Substitution series in a nanobody designed against an Odoribacteraceae polysaccharide deacetylase

The target is a polysaccharide deacetylase from Odoribacteraceae.

Target sequence: MITKLKCVYRKITQKSRLEEYRQILTAAIGQGYRVMTLREWVELGFPRDKIFLLRHDVDIDARGAGRMYEIEKELHVRATYYFRHITMRPALMKRMLSDGFEVGLHYETLATFIRESRLETKEQLSEDIYTICRTRLTREIACFREEIGEMQSICSHGSKWNRKLDVSNCLLADEKFREENGILFETYDPELLDNISTYISDSSLNHNHAWRYGKSPLQAIENGDAVILLLTHPGHWNYDFCSNIRKLWLSFVDPN

Starting nanobody, numbered sequentially rather than by an antibody scheme: QLQLVESGGGLVQPGGSLRLSCEASGFPVGLFVMAWYRQAPGKQRELVAFIGPLGATGYADSVKGRFTISRDNAKNTVYLQMNSLRPEDTAIYYCAKVNLELPDDGDDYWGKGTPVTVSS

All structures and outcomes described here come from computational prediction, and none has been measured in an experiment.

Mutant 1 carries L102->E in CDR3. There is reason to expect that it binds more weakly than the starting design, which is the initial reference (the best design so far). Binder L102 rests against target G158, S159 and R163 and makes a backbone hydrogen bond to target R212. With glutamate, the nanobody cannot be placed reliably on the target. A nearby arginine might seem to invite an acid, but the result suggests that nonpolar packing matters more at this site. Leucine stays.

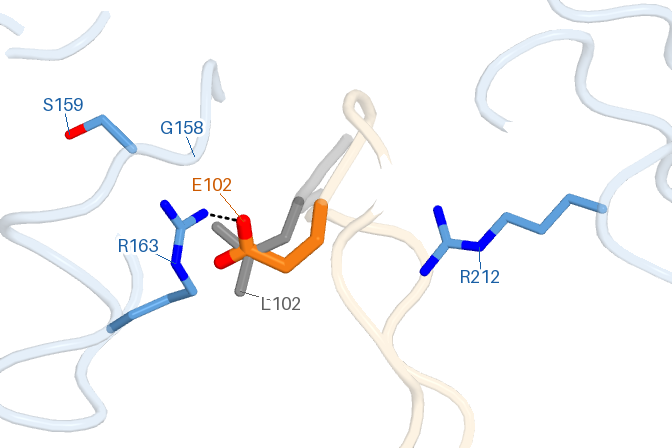
L102->E beside target G158, S159, R163 and R212, with the old side chain in gray, the new one in orange and target residues in blue. Each close-up shows one of several predicted models, with close polar atoms joined by dashes; some don't hold up in repeat predictions, and the text doesn't count them.

Mutant 2, G52->Q + E101->G, is predicted to bind far less avidly than the reference. Binder G52 in CDR2 only grazes target D194, whereas E101 in CDR3 is extensively engaged: it hydrogen-bonds to target S156 and S168, pairs its backbone with that of G158, and lies against Y188. The mutant has no dependable binding mode and is set aside. Removing the carboxylate that accepts bonds from both serines is a plausible cause, although the two substitutions are not separated.

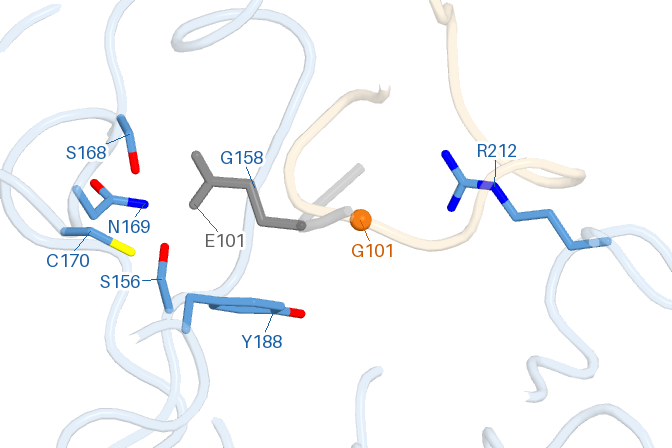
E101->G overlaid on the reference pose, with target S156, G158, S168, N169, C170, Y188 and R212.

With A56->N, mutant 3, modelled binding comes out weaker than for the reference. Binder A56 in CDR2 sits against target D194 and hydrogen-bonds to it through the backbone. Asparagine may be too large for this close approach, but the predicted complex is too uncertain to show its contacts. Alanine is retained.

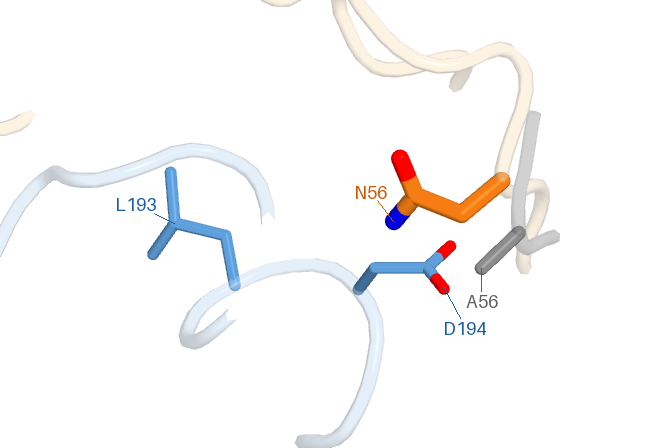
A56->N beside target L193 and D194.

In mutant 4, A56->S + D104->S probably makes no difference to predicted binding. Binder S56 keeps the contacts of alanine and adds a hydrogen bond to the backbone of target D194. In CDR3, S104 makes the same backbone bond to target R212 as aspartate does. A small residue at 56 and the loss of charge at 104 appear tolerable together, but the extra bond brings no net gain, and the reference is unchanged.

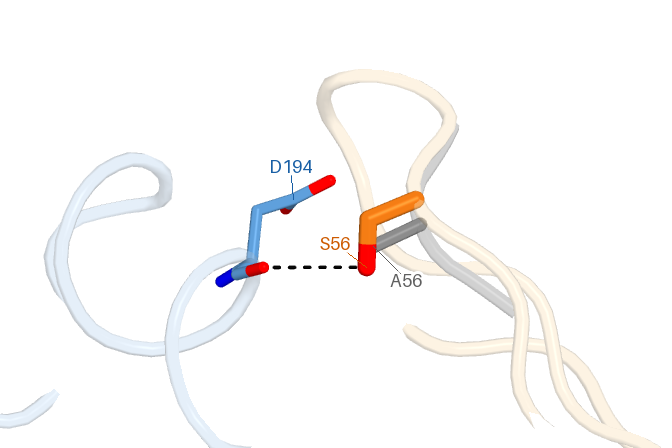
A56->S beside target D194.

In mutant 5, G58->Q + N99->Y is computed to be strongly favorable for binding. Binder G58 in CDR2 has no consistent contact, while glutamine reaches target T198, Y199 and K215 and hydrogen-bonds to the backbones of Y199 and Y213. In CDR3, Y99 preserves the backbone bond that asparagine makes to target R212, and adds packing against R163 and D166 and a hydrogen bond to D166. Both larger side chains seem to engage underused surface, so neither can take sole credit.

Elsewhere, binder L2 and F50 gain contact with target D166 and Y213, respectively. Binder L54 and G55 lose their backbone bonds to target D194, and binder D107 no longer packs against target R163. This mutant becomes the reference.

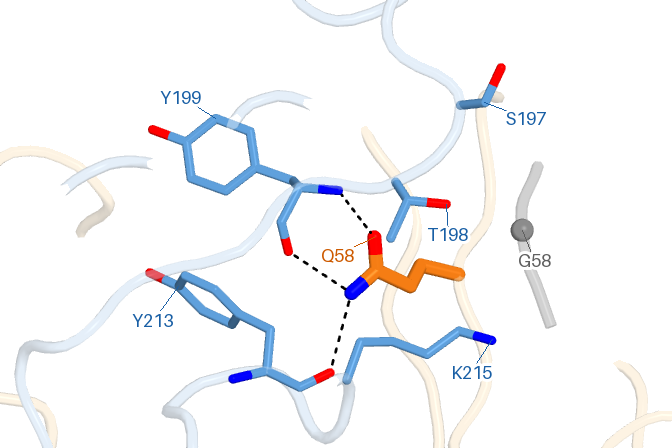
G58->Q with target S197, T198, Y199, Y213 and K215.

Mutant 6 places D104->S + D108->N on the binder; predicted affinity is increased relative to the reference. Binder D104, by now only at the fringe of target H207 and R212, gives way to a serine with a backbone bond to R212. Also in CDR3, N108 gives up the salt bridge from D108 to target R212, and binder D105 forms one instead. Binder L100 loses its backbone bond to target Y188, E101 its packing against target S156, and D105 a hydrogen bond to target S204. Thinning the cluster of aspartates may reduce repulsion within the loop while leaving one to pair with the arginine. Both substitutions are carried forward.

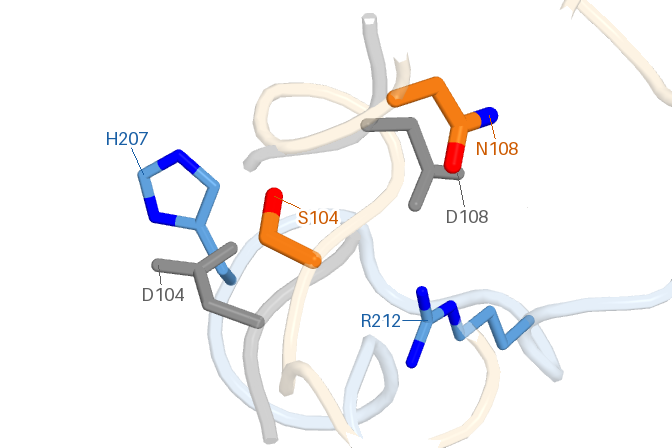
D104->S + D108->N with target H207 and R212.

For mutant 7, there is reason to expect that G55->E + E101->I makes binding much weaker. Binder G55 in CDR2 has only marginal contact with target D194, while E101 still bonds to target S156, S168 and G158. No reliable complex emerges. Isoleucine cannot make the side-chain hydrogen bonds, and an acid at 55 could repel target D194, so either change may contribute. Neither is kept.

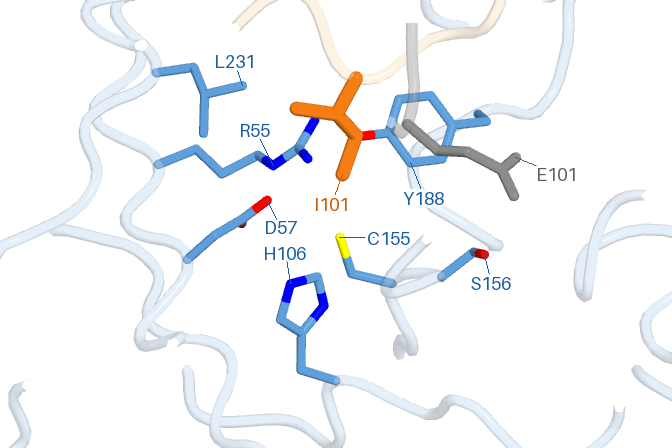
E101->I overlaid on the reference pose, with target R55, D57, H106, C155, S156, Y188 and L231.

Mutant 8, Q58->E + P103->L, is expected to bind less avidly than the reference. Binder E58 retains a hydrogen bond to the backbone of target Y199, but loses the bond to Y213 and the packing against Y199 and K215. Unlike glutamine, a charged glutamate has no side-chain hydrogen-bond donor, which may matter along a stretch of target backbone. In CDR3, L103 keeps the backbone bond that proline makes to target S203 and adds packing against S203 and H233. Binder L54 and G55 recover backbone bonds to target D194, as does Y99 to target R212. These additions do not compensate, and the reference stands.

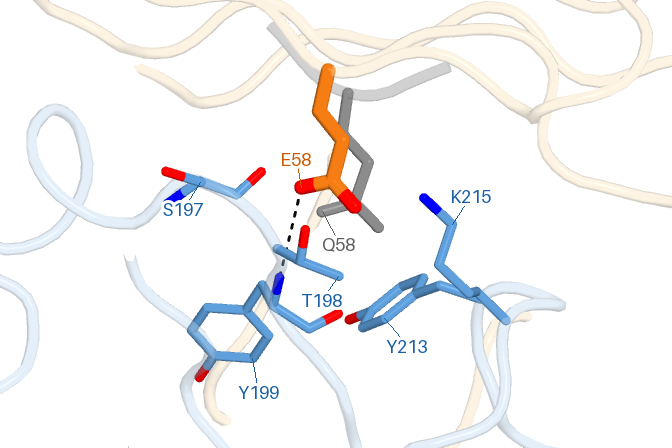
Q58->E with target S197, T198, Y199, Y213 and K215.

With P103->I alone, mutant 9, computed binding comes out far weaker than for the reference. Both residues make the same backbone bond to target S203, so the contacts do not explain the loss. One possibility is that the proline ring holds CDR3 in a shape suited to the target. Proline is retained.

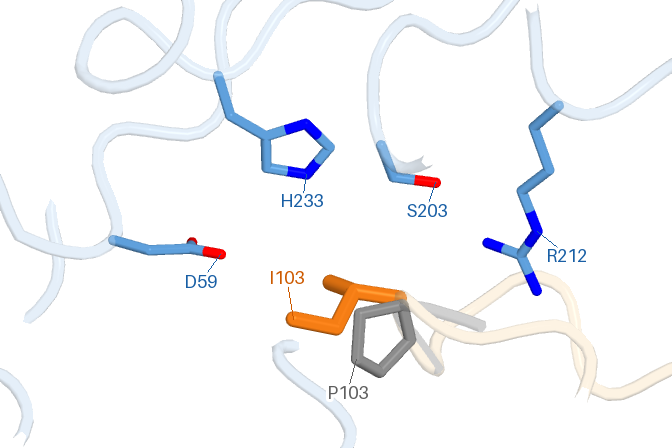
P103->I with target D59, S203, R212 and H233.

In mutant 10, G52->M probably improves binding, according to the prediction. Binder G52 scarcely reaches target L193, whereas methionine lies against both L193 and Y199. Its flexible, nonpolar side chain presumably fills space over this hydrophobic patch that glycine leaves empty. Backbone bonds from binder G55 to target D194 and from binder Y99 to target R212 also return. This mutant becomes the reference.

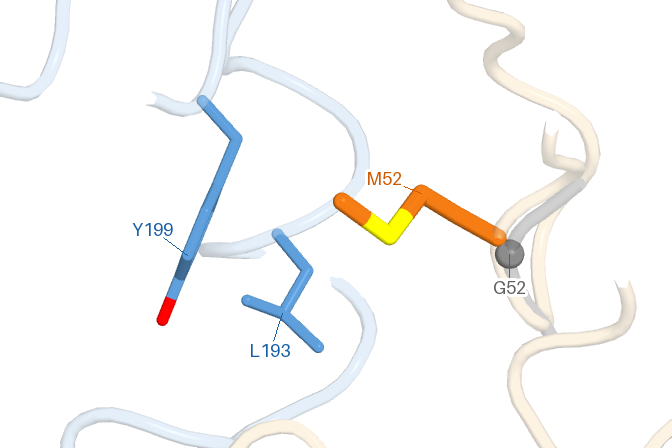
G52->M beside target L193 and Y199.

In mutant 11, L54->I + E101->L is predicted to be strongly unfavorable for binding. In the reference, L54 in CDR2 contacts target P190 and D194, and E101 maintains its bonds to target S156, S168 and G158. The mutant cannot be positioned with confidence and is dropped. Leucine approximates the size of glutamate but offers the serines no partner. Every replacement of E101 accompanies a large loss, which points to this residue, although each comes with a second substitution.

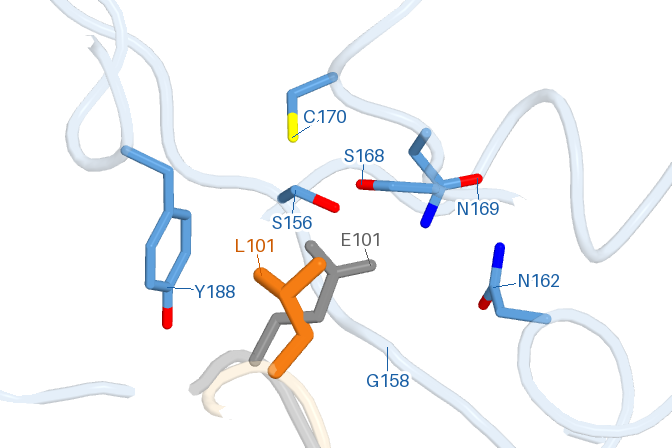
E101->L with target S156, G158, N162, S168, N169, C170 and Y188.

Mutant 12 places M52->I + P103->T on the binder; modelled affinity is decreased relative to the reference. Binder I52 touches target L193 and D194 but no longer Y199, while T103 keeps the backbone bond to target S203. Binder Q58 trades contact with target T198 for contact with K215 and a bond to the Y213 backbone, and binder Y99 loses its backbone bond to target R212. The shorter reach of isoleucine, the loss of the proline ring or both may be responsible. The reference is unchanged.

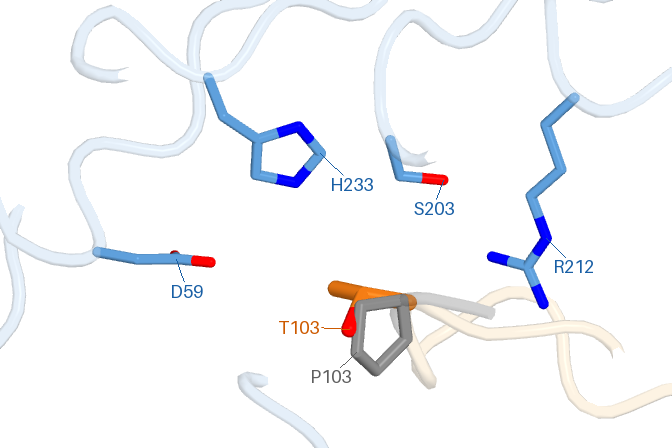
P103->T with target D59, S203, R212 and H233.

For mutant 13, there is reason to expect that A56->G + Q58->N makes binding much weaker. Binder G56 keeps the backbone bond to target D194 but lacks the methyl group that rests against it. Binder N58, one methylene shorter than glutamine, only skims target S197, T198 and Y199 and loses the bond to the Y199 backbone. Binder M52 also loses contact with target Y199, although binder P53 gains contact with target P190 and L54 a backbone bond to target D194. Shortening both side chains appears to loosen the fit of CDR2, and neither change is kept.

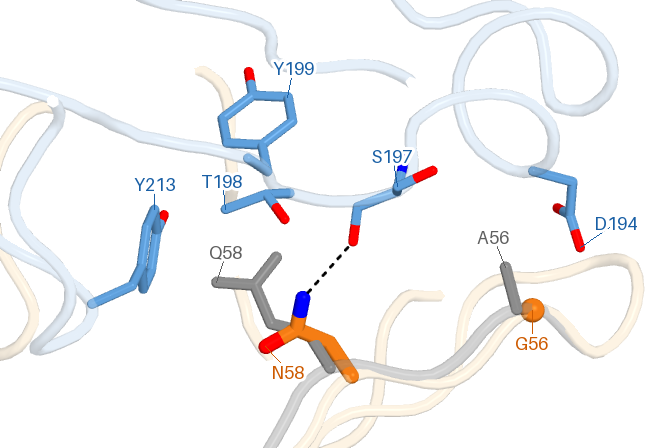
A56->G + Q58->N with target D194, S197, T198, Y199 and Y213.

Mutant 14, L31->N + L102->F, is predicted to bind about as well as the reference. Binder position 31 in CDR1 makes no persistent contact with either side chain. Binder F102 keeps the packing against target G158 and R163 and the backbone bond to R212, and touches N162 in place of S159. Binder P53 gains contact with target P190, while E101 loses its backbone bond to target G158. Position 102 thus seems to tolerate a larger nonpolar residue, but the reference is not replaced.

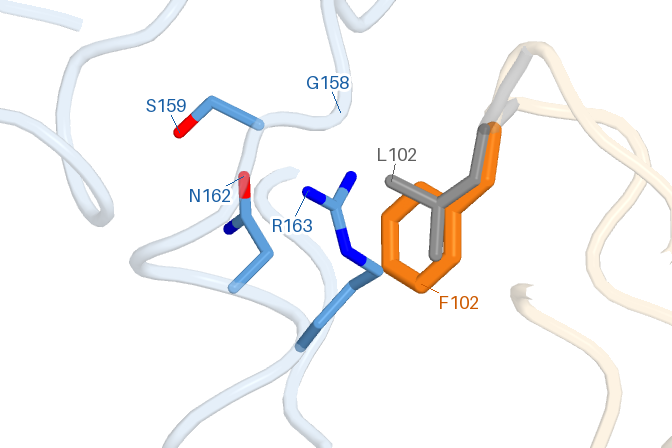
L102->F with target G158, S159, N162 and R163.

The best design overall is mutant 10, which carries G52->M + G58->Q + N99->Y + D104->S + D108->N relative to the start. It is predicted to bind far better than the starting nanobody, and its interface is modelled with confidence.

Final sequence: QLQLVESGGGLVQPGGSLRLSCEASGFPVGLFVMAWYRQAPGKQRELVAFIMPLGATQYADSVKGRFTISRDNAKNTVYLQMNSLRPEDTAIYYCAKVYLELPSDGDNYWGKGTPVTVSS

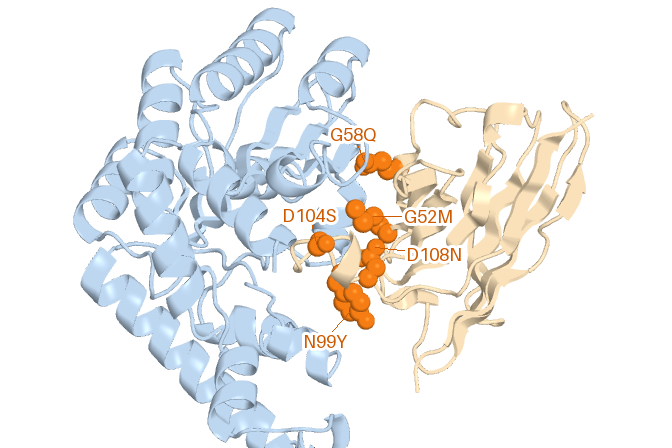
The whole final complex, with the target in pale blue, the binder in pale orange and the side chains that differ from the start as orange spheres.

The predictions favor a binder that engages this target mainly through CDR3 and CDR2. In CDR3, they favor glutamate at 101 for target S156 and S168, a nonpolar leucine or phenylalanine at 102, and proline at 103. Tyrosine at 99 reaches target D166, and neutral residues at 104 and 108 leave binder D105 to pair with target R212, although these preferences rest on paired substitutions. In CDR2, they favor a long nonpolar methionine at 52 over target L193 and Y199, a small alanine or serine at 56 beside target D194, and glutamine at 58, whose amide reaches the backbone of target Y199.

Several unvaried positions also make contacts. Binder L100 lies among target Y188, L193, Y199 and Y213, binder L47 and F50 meet target Y213, and binder D61 and K97 form salt bridges with target K215 and D166, respectively. Single substitutions argue against glutamate at 102, asparagine at 56 and isoleucine at 103. With less certainty about individual causes, the predictions also disfavor replacing E101, exchanging P103 for leucine or threonine, shortening M52, and making Q58 shorter or acidic.